Scientist: One residue stands out at this site: an exposed tryptophan in a loop of the target, just after a lysine and a proline. The target is [ribosomal protein bS18]-alanine N-acetyltransferase from a Marinimicrobia bacterium, possibly just one domain of it. The binder is a 78-residue minibinder.
Target sequence: MIISAHLSQLDEIVSIENSSFEKPWTRNQIKGDIQANISSENWVYTLDGKVVGYIFGWISQNKFHLHNIAVHPDHLRKKIGKKLIKHIILIVADQKVNVILLEVSVNNFSARKCYQSLGFVQTGIRKDYYSKGDDAILYNLEIN
Starting binder sequence: MKSFRERMALKRQLLFELLELFQEQKVKNPEEVEKLLEEQKEKVKEEEKDNFKNEENLEFILEEVMEIMRDFASKALQ

Computed backbone of the complex, before any changes:
């Protein structure tokens, strides 16, 4: 079940963040994302009442900027990330959003395959953006 | 050089700092918005200049953050 992110889920989101990334965002940063006074769409995926994934993004000028997506390591092969992106597509279409924007490491082949399967198209590359040899691939998904 | 996660954290940090400054300075009109954004942009360029081999990469981050802040400010000042 996919529901809006709330502060009541903060500890579960932080736990996934800490177990998913070598350099996790802090609890205060994630709390700020949930409480931000800017246009945003932040959602969690629940299984049996437990948070197992999330997707966060900002909305500006009819664009959705995806800035955080993660799935609990024990649930990776359940297409939860893809389901979260599909949910965002439905939600933001009703908000005059006409494009979803994201960036991803050229070396993250699994995520790139997932985005491509959803119809994202490469719109650019930023060479050595993250580190030497670790380019950023820019993807857009147009919504109509 | 900053990793993917560190760059996203920088974008978020800049955004929240700008939101705080917008409130603290009681920004009232579009001219004051642009002054705030330009001042913070120059401050961040100086603070981060040694962390980016390609200055263009920092500009991309700043452009995205400033776009989001302009959108917020436009709605807040209506």
């Amino acid at each position: 079940m996919i529901i809006s992110a709330h502060l009541s889920q903060l500890d579960e989101i932080v736990s996934i963040e800490n177990s998913s990334f070598e350099k996790p965002w802090t609890r205060n940063q994630i709390k700020g994302d949930i409480q931000a006074n800017i246009s945003s769409e932040n959602w969690v995926y629940t299984l049996d009442g437990k948070v197992v994934g999330y997707i966060f993004g900002w909305i500006s000028q009819n664009k959705f900027h995806l800035h955080n997506i993660a799935v609990h390591p024990d649930h990776l092969r359940k297409k939860i990330g893809k389901k979260l992106i599909k949910h965002i597509i439905l939600i933001v279409a009703d908000q005059k959003v006409n494009v979803i924007l994201l960036e991803v490491s050229v070396n993250n082949f699994s995520a790139r395959k997932c985005y491509q399967s959803l119809g994202f198209v490469q719109t650019g590359i930023r060479k050595d953006y993250y580190s030497k040899g670790d380019d950023a691939i820019l993807y857009n998904l147009e919504i109509n | 050089m900053k990793s993917f996660r560190e760059r996203m954290a920088l974008k978020r940090q800049l955004l929240f700092e700008l939101l705080e400054l917008f409130q603290e300075q009681k920004v009232k009109n579009p001219e004051e918005v642009e002054k705030l954004l330009e001042e913070q942009k120059e401050k961040v360029k100086e603070e981060e200049k040694d962390n980016f081999k390609n200055e263009e990469n920092l500009e991309f981050i700043l452009e995205e953050v400033m776009e989001i802040m302009r959108d917020f400010a436009s709605k807040a000042l209506q």
That tryptophan is Trp25. What surrounds it, and how far can we trust the picture?

Colleague: Target residue Trp58 offers a second large aromatic surface, with Ile38 nearby. Around them lie acids (Glu17, Asp33, Glu103), bases (Lys23, Lys63, Arg126) and a loop with Tyr129 and Tyr130. The binder covers this with its helices 1 and 3. Structures and outcomes alike are computed, the outcomes from scoring of the modelled interface, and no experiment has tested them.

Scientist: The first round has one edit, F72L, in binder helix 3. How does it compare with the parent sequence, here the starting design?

Colleague: It is a predicted loss, so the parent sequence stays. Phe72 lies against the target's Asn37 and Ile38. With leucine the model finds no pose it trusts, so there are no new contacts to read. Leucine is greasy too, but it lacks the aromatic ring, which may matter here.

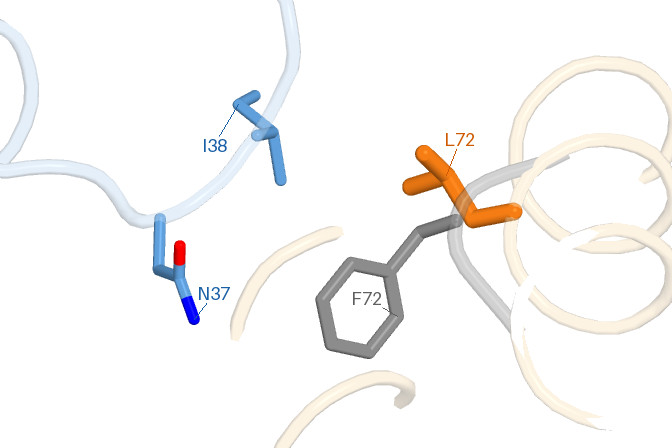
Close-up of F72L beside target residues Asn37 and Ile38, with the old side chain gray, the new one orange and the target blue. Only one of the repeated predictions is pictured each time, with dashes for its possible hydrogen bonds; the text counts only contacts that most of the models share.

Scientist: Next, R7Y in helix 1 comes with N57E in helix 3, on the same parent sequence.

Colleague: The pair is predicted to be damaging, and it is dropped. Arg7's side chain hydrogen-bonds to the backbone of the target's Tyr129 and also touches Tyr129 and Tyr130, while Asn57 rests on Tyr129. The new pose is too uncertain to show what replaces this. The pair trades a positive charge for a neutral ring and adds a negative one, but the round can't say which edit costs more.

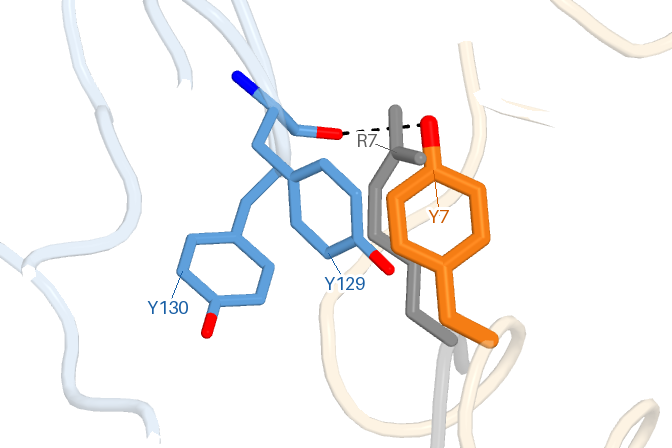
Close-up of R7Y beside target residues Tyr129 and Tyr130.

Scientist: Then two acids in helix 3 change length: E67D is one carbon shorter, D71E one carbon longer.

Colleague: Together they are predicted to be harmful, and the parent sequence is kept. Glu67 forms a salt bridge with the target's Lys63, hydrogen-bonds to His65 and touches Gln61; Asp71 sits against Ser60. The modelled variant has no reliable pose. Charge is unchanged at both positions, so side-chain length is the likelier issue, at one site or both.

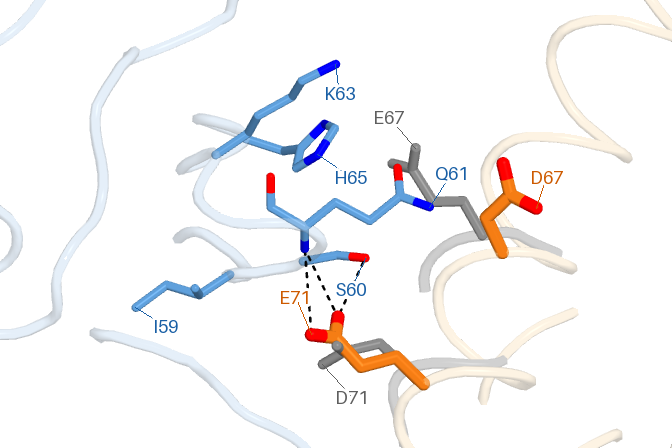
Close-up of E67D and D71E beside target residues Ile59, Ser60, Gln61, Lys63 and His65.

Scientist: Two helix 1 positions follow: R5Q and K11Y. Both remove a positive charge.

Colleague: That is a predicted loss, and neither edit is kept. In the parent sequence Arg5 pairs with the target's Glu17, hydrogen-bonds to Asn68 and lies on Phe21 and Trp25. Lys11 pairs with Glu103. The variant's pose is unclear. Giving up Lys11's charge opposite an acid is one plausible cost, but the two edits are not separated here.

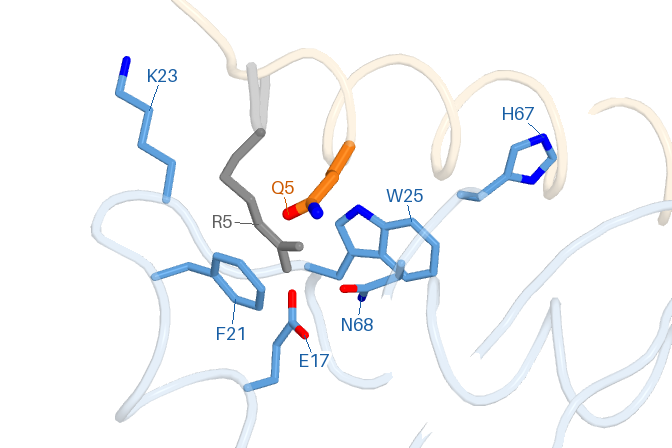
Close-up of R5Q beside target residues Glu17, Phe21, Lys23, Trp25, His67 and Asn68.

Scientist: What about L19A in helix 1 with I68S in helix 3?

Colleague: Also predicted to be damaging, so the parent sequence stands. Leu19 covers the target's Ile38, and Ile68 covers Trp58. No dependable pose emerges for the variant. Both edits shrink a greasy side chain facing a greasy target residue, which probably weakens the modelled contact, though the share of each is unknown.

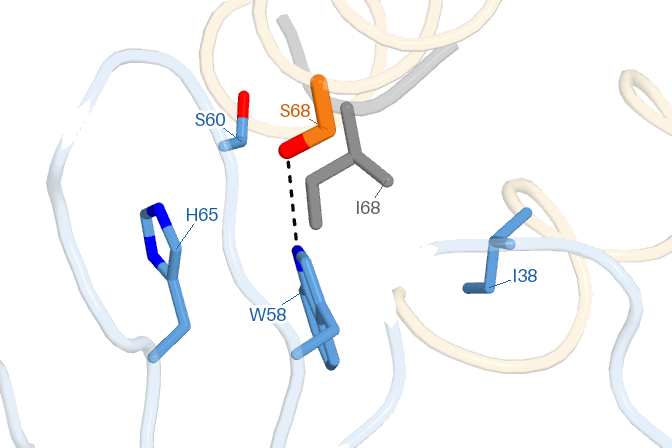
Close-up of I68S beside target residues Ile38, Trp58, Ser60 and His65.

Scientist: D71H is a single edit in helix 3. It swaps a small acid for a ring.

Colleague: It is predicted to be harmful, and this time no second edit shares the blame. Asp71 touches the target's Ser60; where His71 would go is not modelled with confidence. Histidine is bulkier than aspartate, as is the glutamate tried earlier in company, so a small side chain may suit this spot. The parent sequence is unchanged.

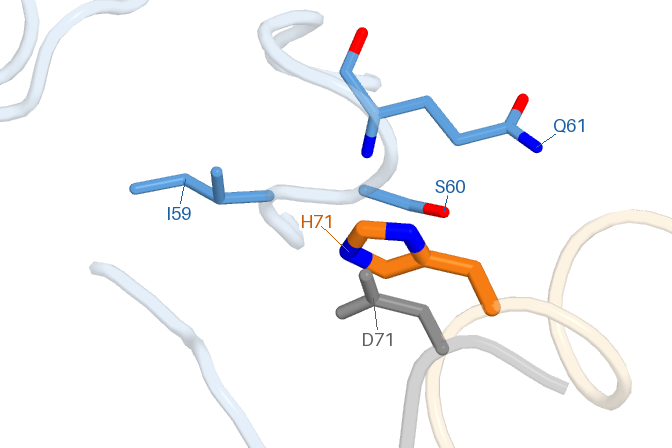
Close-up of D71H beside target residues Ile59, Ser60 and Gln61.

Scientist: Now R12F in helix 1, near both tryptophans, with E64T in helix 3.

Colleague: This round is predicted to be tolerated, with no clear change either way, so the edits are not adopted. Arg12 forms a salt bridge with the target's Asp33 and touches Trp25, Gln29 and Trp58. Phe12 loses the salt bridge, keeps those neighbours and adds Gly32. Glu64 sits near Glu103, a like charge; Thr64 only grazes His65. Greasy contact at position 12 may offset the lost charge pair.

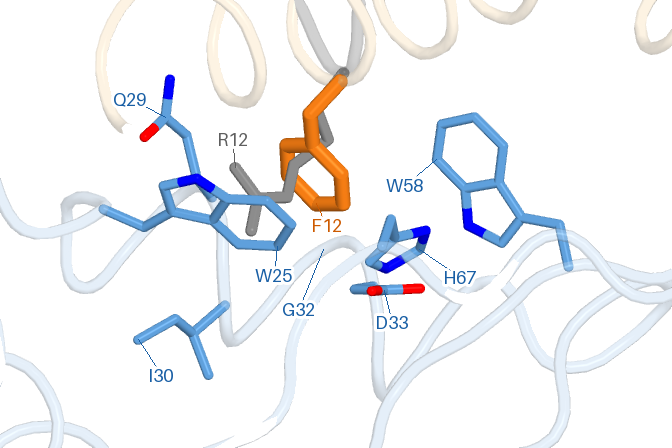
Close-up of R12F beside target residues Trp25, Gln29, Ile30, Gly32, Asp33, Trp58 and His67.

Scientist: L15E in helix 1 and F60V in helix 3 come next.

Colleague: A predicted loss; the parent sequence remains. Leu15 lies against the target's Ile38 and Trp58, and Phe60 against Arg126. The variant has no trustworthy pose. A negative charge facing two greasy residues is a likely problem, but F60V also removes a ring, and nothing here isolates either.

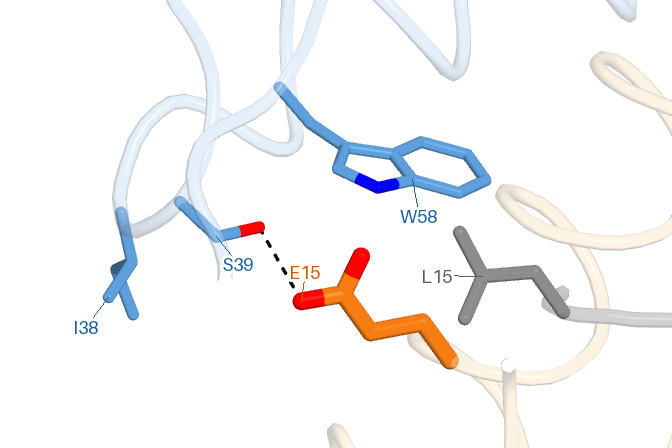
Close-up of L15E beside target residues Ile38, Ser39 and Trp58.

Scientist: M8Q, alone, in helix 1. That puts a polar side chain beside Trp25.

Colleague: It is predicted to be advantageous, and M8Q joins the parent sequence. Met8 and Gln8 touch the same target residues, Trp25 and His67. Elsewhere, Asn57 gains a hydrogen bond to the backbone of Lys127, while Phe4 loses Glu103. The local contacts don't explain the gain; glutamine's polarity may simply suit this mixed surface.

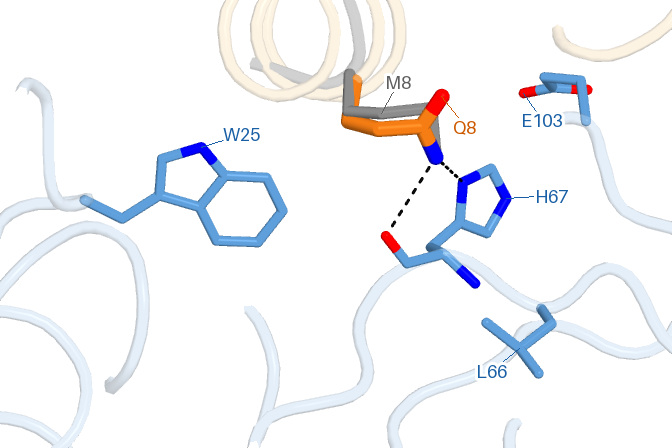
Close-up of M8Q beside target residues Trp25, Leu66, His67 and Glu103.

Scientist: F72L returns, now on the parent sequence with Gln8. Does the new background matter?

Colleague: The edit brings a large predicted loss, and Phe72 stays. This time there is a pose to read: Leu72 still meets the target's Ile38 but no longer Asn37. Asn57 loses its bond to Lys127, although Phe4 regains Glu103 and Glu64 gains a hydrogen bond to His65. Again, the missing ring is a reasonable suspect.

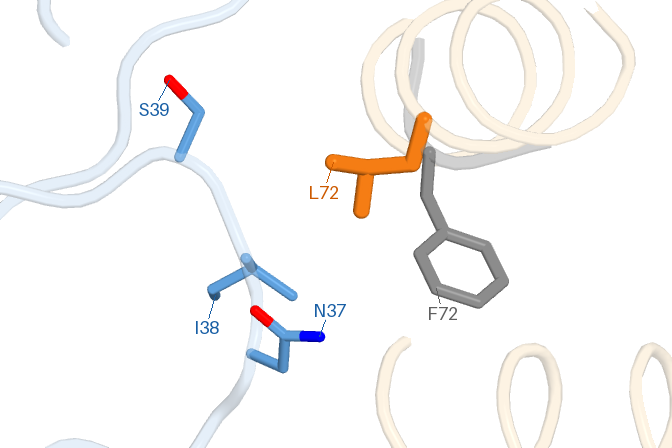
Close-up of F72L, in the Gln8 background, beside target residues Asn37, Ile38 and Ser39.

Scientist: The next round joins M1G, at the binder's first residue, to R12L in helix 1.

Colleague: Here the model gives a large predicted gain, and both edits enter the parent sequence. Gly1 keeps the faint contact Met1 has with the target's Tyr130 and Ser131. Leu12 gives up the salt bridge with Asp33, yet keeps Trp25, Asp33 and Trp58 and adds Gln29. Arg5 also gains a hydrogen bond to the backbone of Ile69. An uncharged, greasy side chain may suit the two tryptophans, but M1G could contribute, and Phe12 brought no clear gain in its own round.

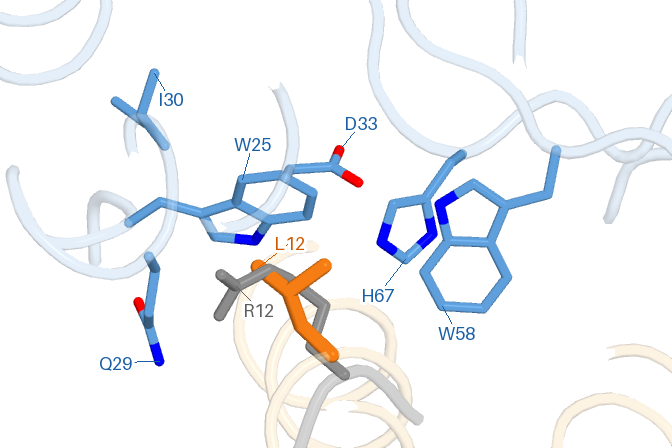
Close-up of R12L beside target residues Trp25, Gln29, Ile30, Asp33, Trp58 and His67.

Scientist: R5Q comes back, this time with Q23Y, further along helix 1.

Colleague: This pair is predicted to be helpful, and both edits are carried forward. Gln5 replaces the salt bridge to the target's Glu17 with a hydrogen bond, and keeps Phe21, Trp25 and its backbone hydrogen bond to Trp25. It loses the bonds to Asn68 and to the backbone of Ile69. Gln23 has no lasting contact; Tyr23 lightly touches Asn37. Glu67 loses its bond to His65. On balance the contacts shrink, so they don't account for the gain, and neither edit can claim it.

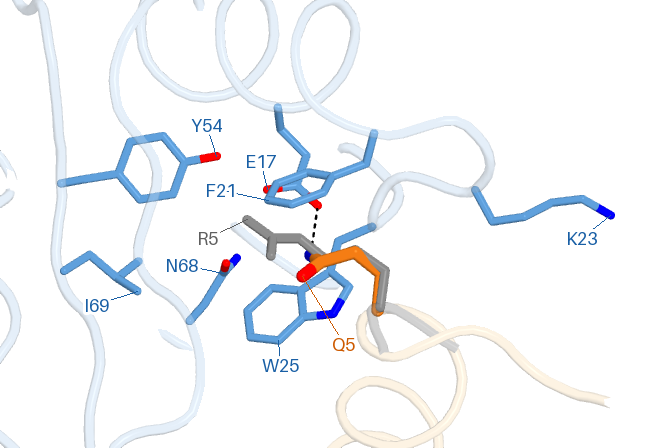
Close-up of R5Q, in the Leu12 background, beside target residues Glu17, Phe21, Lys23, Trp25, Tyr54, Asn68 and Ile69.

Scientist: Next are K2L, near the binder's start, and I68A in helix 3.

Colleague: A predicted loss, so the parent sequence holds. Lys2 pairs backbone to backbone with the target's Tyr130, and Leu2 keeps only a light touch there. Ala68 still reaches Trp58 but not Ile38. Lys11 also loses Trp58 and His67, and Asn57 loses Lys127; new contacts from Phe4 to Glu103 and from Gln5 to Lys23 and Pro24 don't make up for it. Alanine's smaller size may cost contact, but K2L is not ruled out.

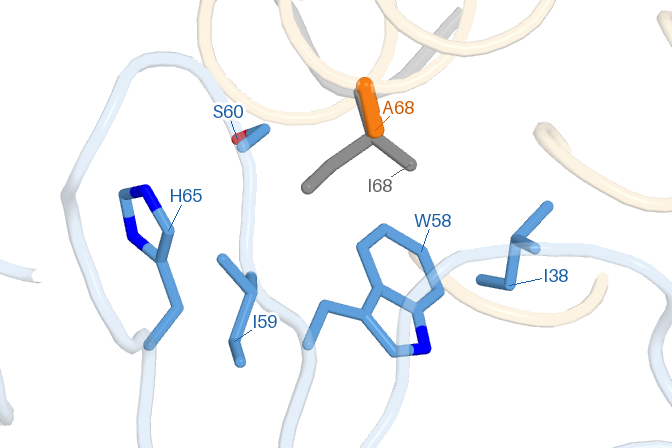
Close-up of I68A beside target residues Ile38, Trp58, Ile59, Ser60 and His65.

Scientist: Q5I in helix 1 with I68N in helix 3?

Colleague: Together they are predicted to be very damaging, and both are rejected. Gln5 bonds to the target's Glu17 and rests on Phe21 and Trp25; Ile68 touches Ile38 and Trp58. The model can't place the variant confidently. Asparagine is less greasy than isoleucine, a poor match for Ile38 and Trp58, but the round doesn't divide the loss.

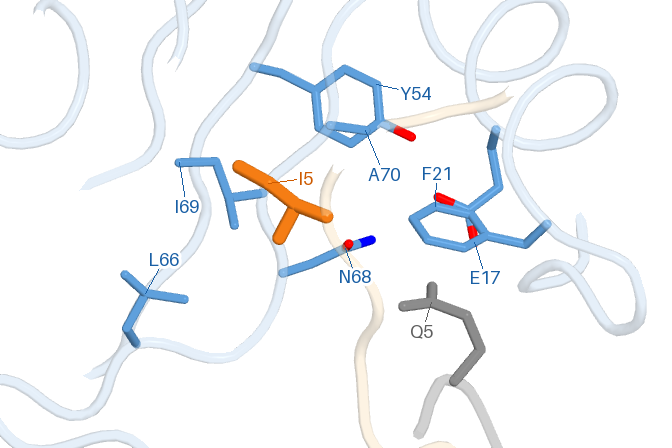
Close-up of Q5I, laid onto the earlier design's pose, beside target residues Glu17, Phe21, Tyr54, Leu66, Asn68, Ile69 and Ala70.

Scientist: A9L is a single edit in helix 1. It offers Trp25 more greasy surface.

Colleague: Even so, a large predicted loss follows, and Ala9 stays. Alanine makes only slight contact with the target's Trp25 and Gln29. Leu9 touches Trp25 and Lys23 more fully, but Lys11 loses His67, Ile68 loses Ile38, and Lys53 ends up near the target's Lys132, a like charge. The larger side chain may not fit without disturbing its surroundings.

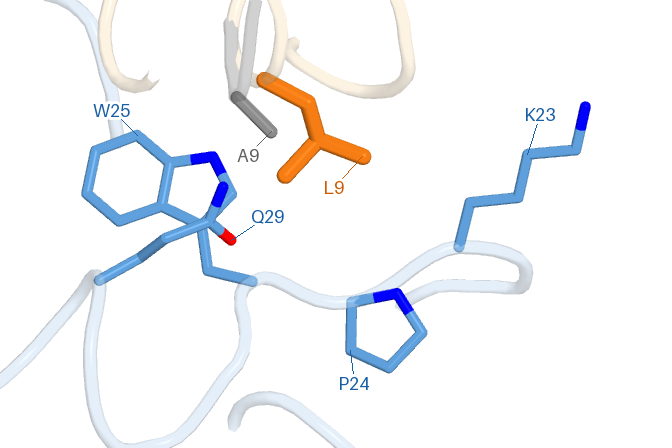
Close-up of A9L beside target residues Lys23, Pro24, Trp25 and Gln29.

Scientist: F16H in helix 1 comes with N57G in helix 3.

Colleague: The model predicts a large loss, and the parent sequence is retained. Phe16 covers the target's Gly32 and Asp33, while His16 holds no lasting contact. Gly57 has no side chain to bond to Lys127's backbone and only brushes Tyr129. Phe60 loses Leu138, Ile61 loses Tyr129 and Lys11 loses His67. Gains by Phe4, Glu6 and Glu67 don't compensate. Both edits remove contacts, so the blame stays shared.

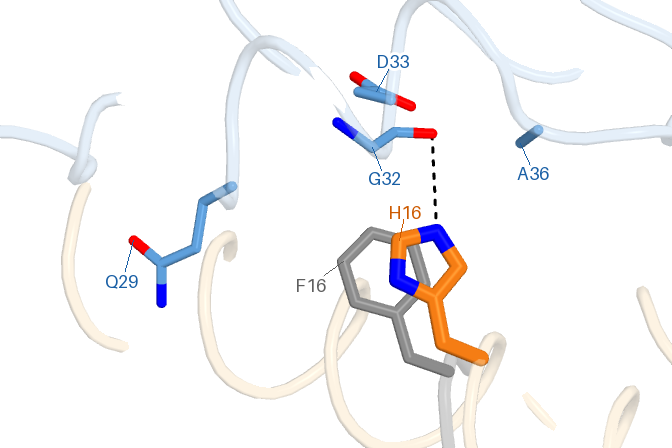
Close-up of F16H beside target residues Gln29, Gly32, Asp33 and Ala36.

Scientist: And K2Y with F72M?

Colleague: They are predicted to be strongly harmful, and neither is adopted. Tyr2 keeps the backbone pairing with the target's Tyr130. Met72 keeps Ile38 but loses Asn37, as Leu72 does, and Ile68 loses Ile38. Gln8 gains a hydrogen bond to Leu66's backbone. Methionine, like leucine, lacks the ring, which fits the earlier losses, though K2Y is present too.

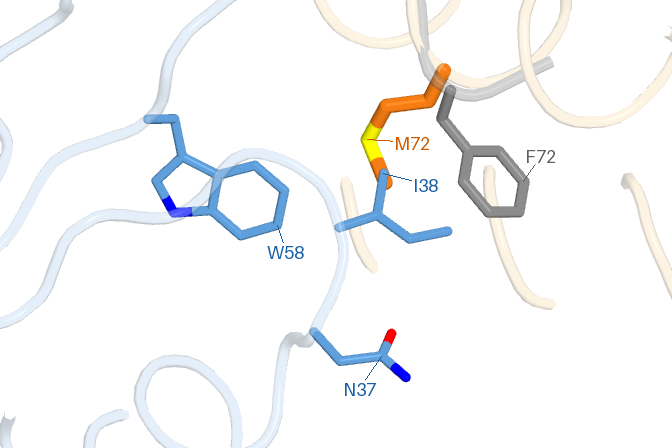
Close-up of F72M beside target residues Asn37, Ile38 and Trp58.

Scientist: So which sequence ends up best?

Colleague: The parent sequence from the R5Q and Q23Y round. It carries M1G, R5Q, M8Q, R12L and Q23Y, and is a large predicted gain over the start, with a confidently modelled interface.
Final binder sequence: GKSFQERQALKLQLLFELLELFYEQKVKNPEEVEKLLEEQKEKVKEEEKDNFKNEENLEFILEEVMEIMRDFASKALQ

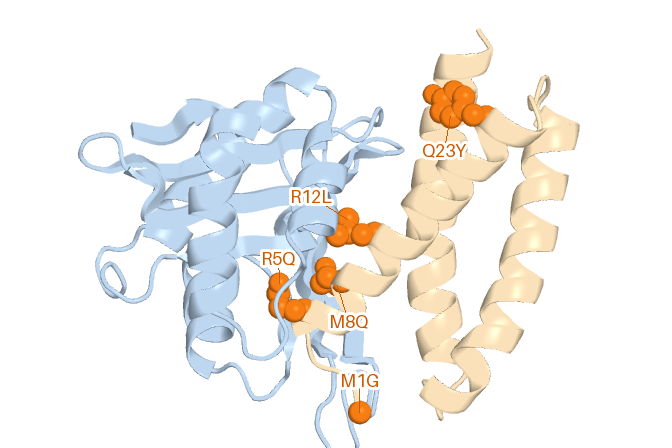
The whole final complex, with the target pale blue, the binder pale orange and the side chains that differ from the start as orange spheres.

Scientist: What does this target want from a binder, then?

Colleague: The predictions favor a greasy core over the target's Trp58 and Ile38, with phenylalanine at 72. Leucine there loses twice on its own, and methionine loses in company. Isoleucine is favored at 68: serine, alanine and asparagine all sit in losing rounds, though never alone. Leu15 and Leu19 appear to belong to the same core, on evidence from paired edits only.

Around Trp25, more grease is not always better. Single edits favor glutamine over methionine at 8 and small alanine over leucine at 9. At 12, leucine arrives with a large gain, but alongside M1G, and phenylalanine only breaks even alongside E64T. Position 5 depends on its company: glutamine appears in one losing pair and one winning pair.

At the rim, the predictions favor a short acid at 71, near Ser60, and more tentatively Glu67 opposite Lys63 and Lys11 opposite Glu103. Arg7 and Asn57 reach the loop at Lys127 and Tyr129 with polar side chains, and the rounds that change them lose. The things to avoid are shrinking the core, putting charge into it, and adding bulk at 9 or 71.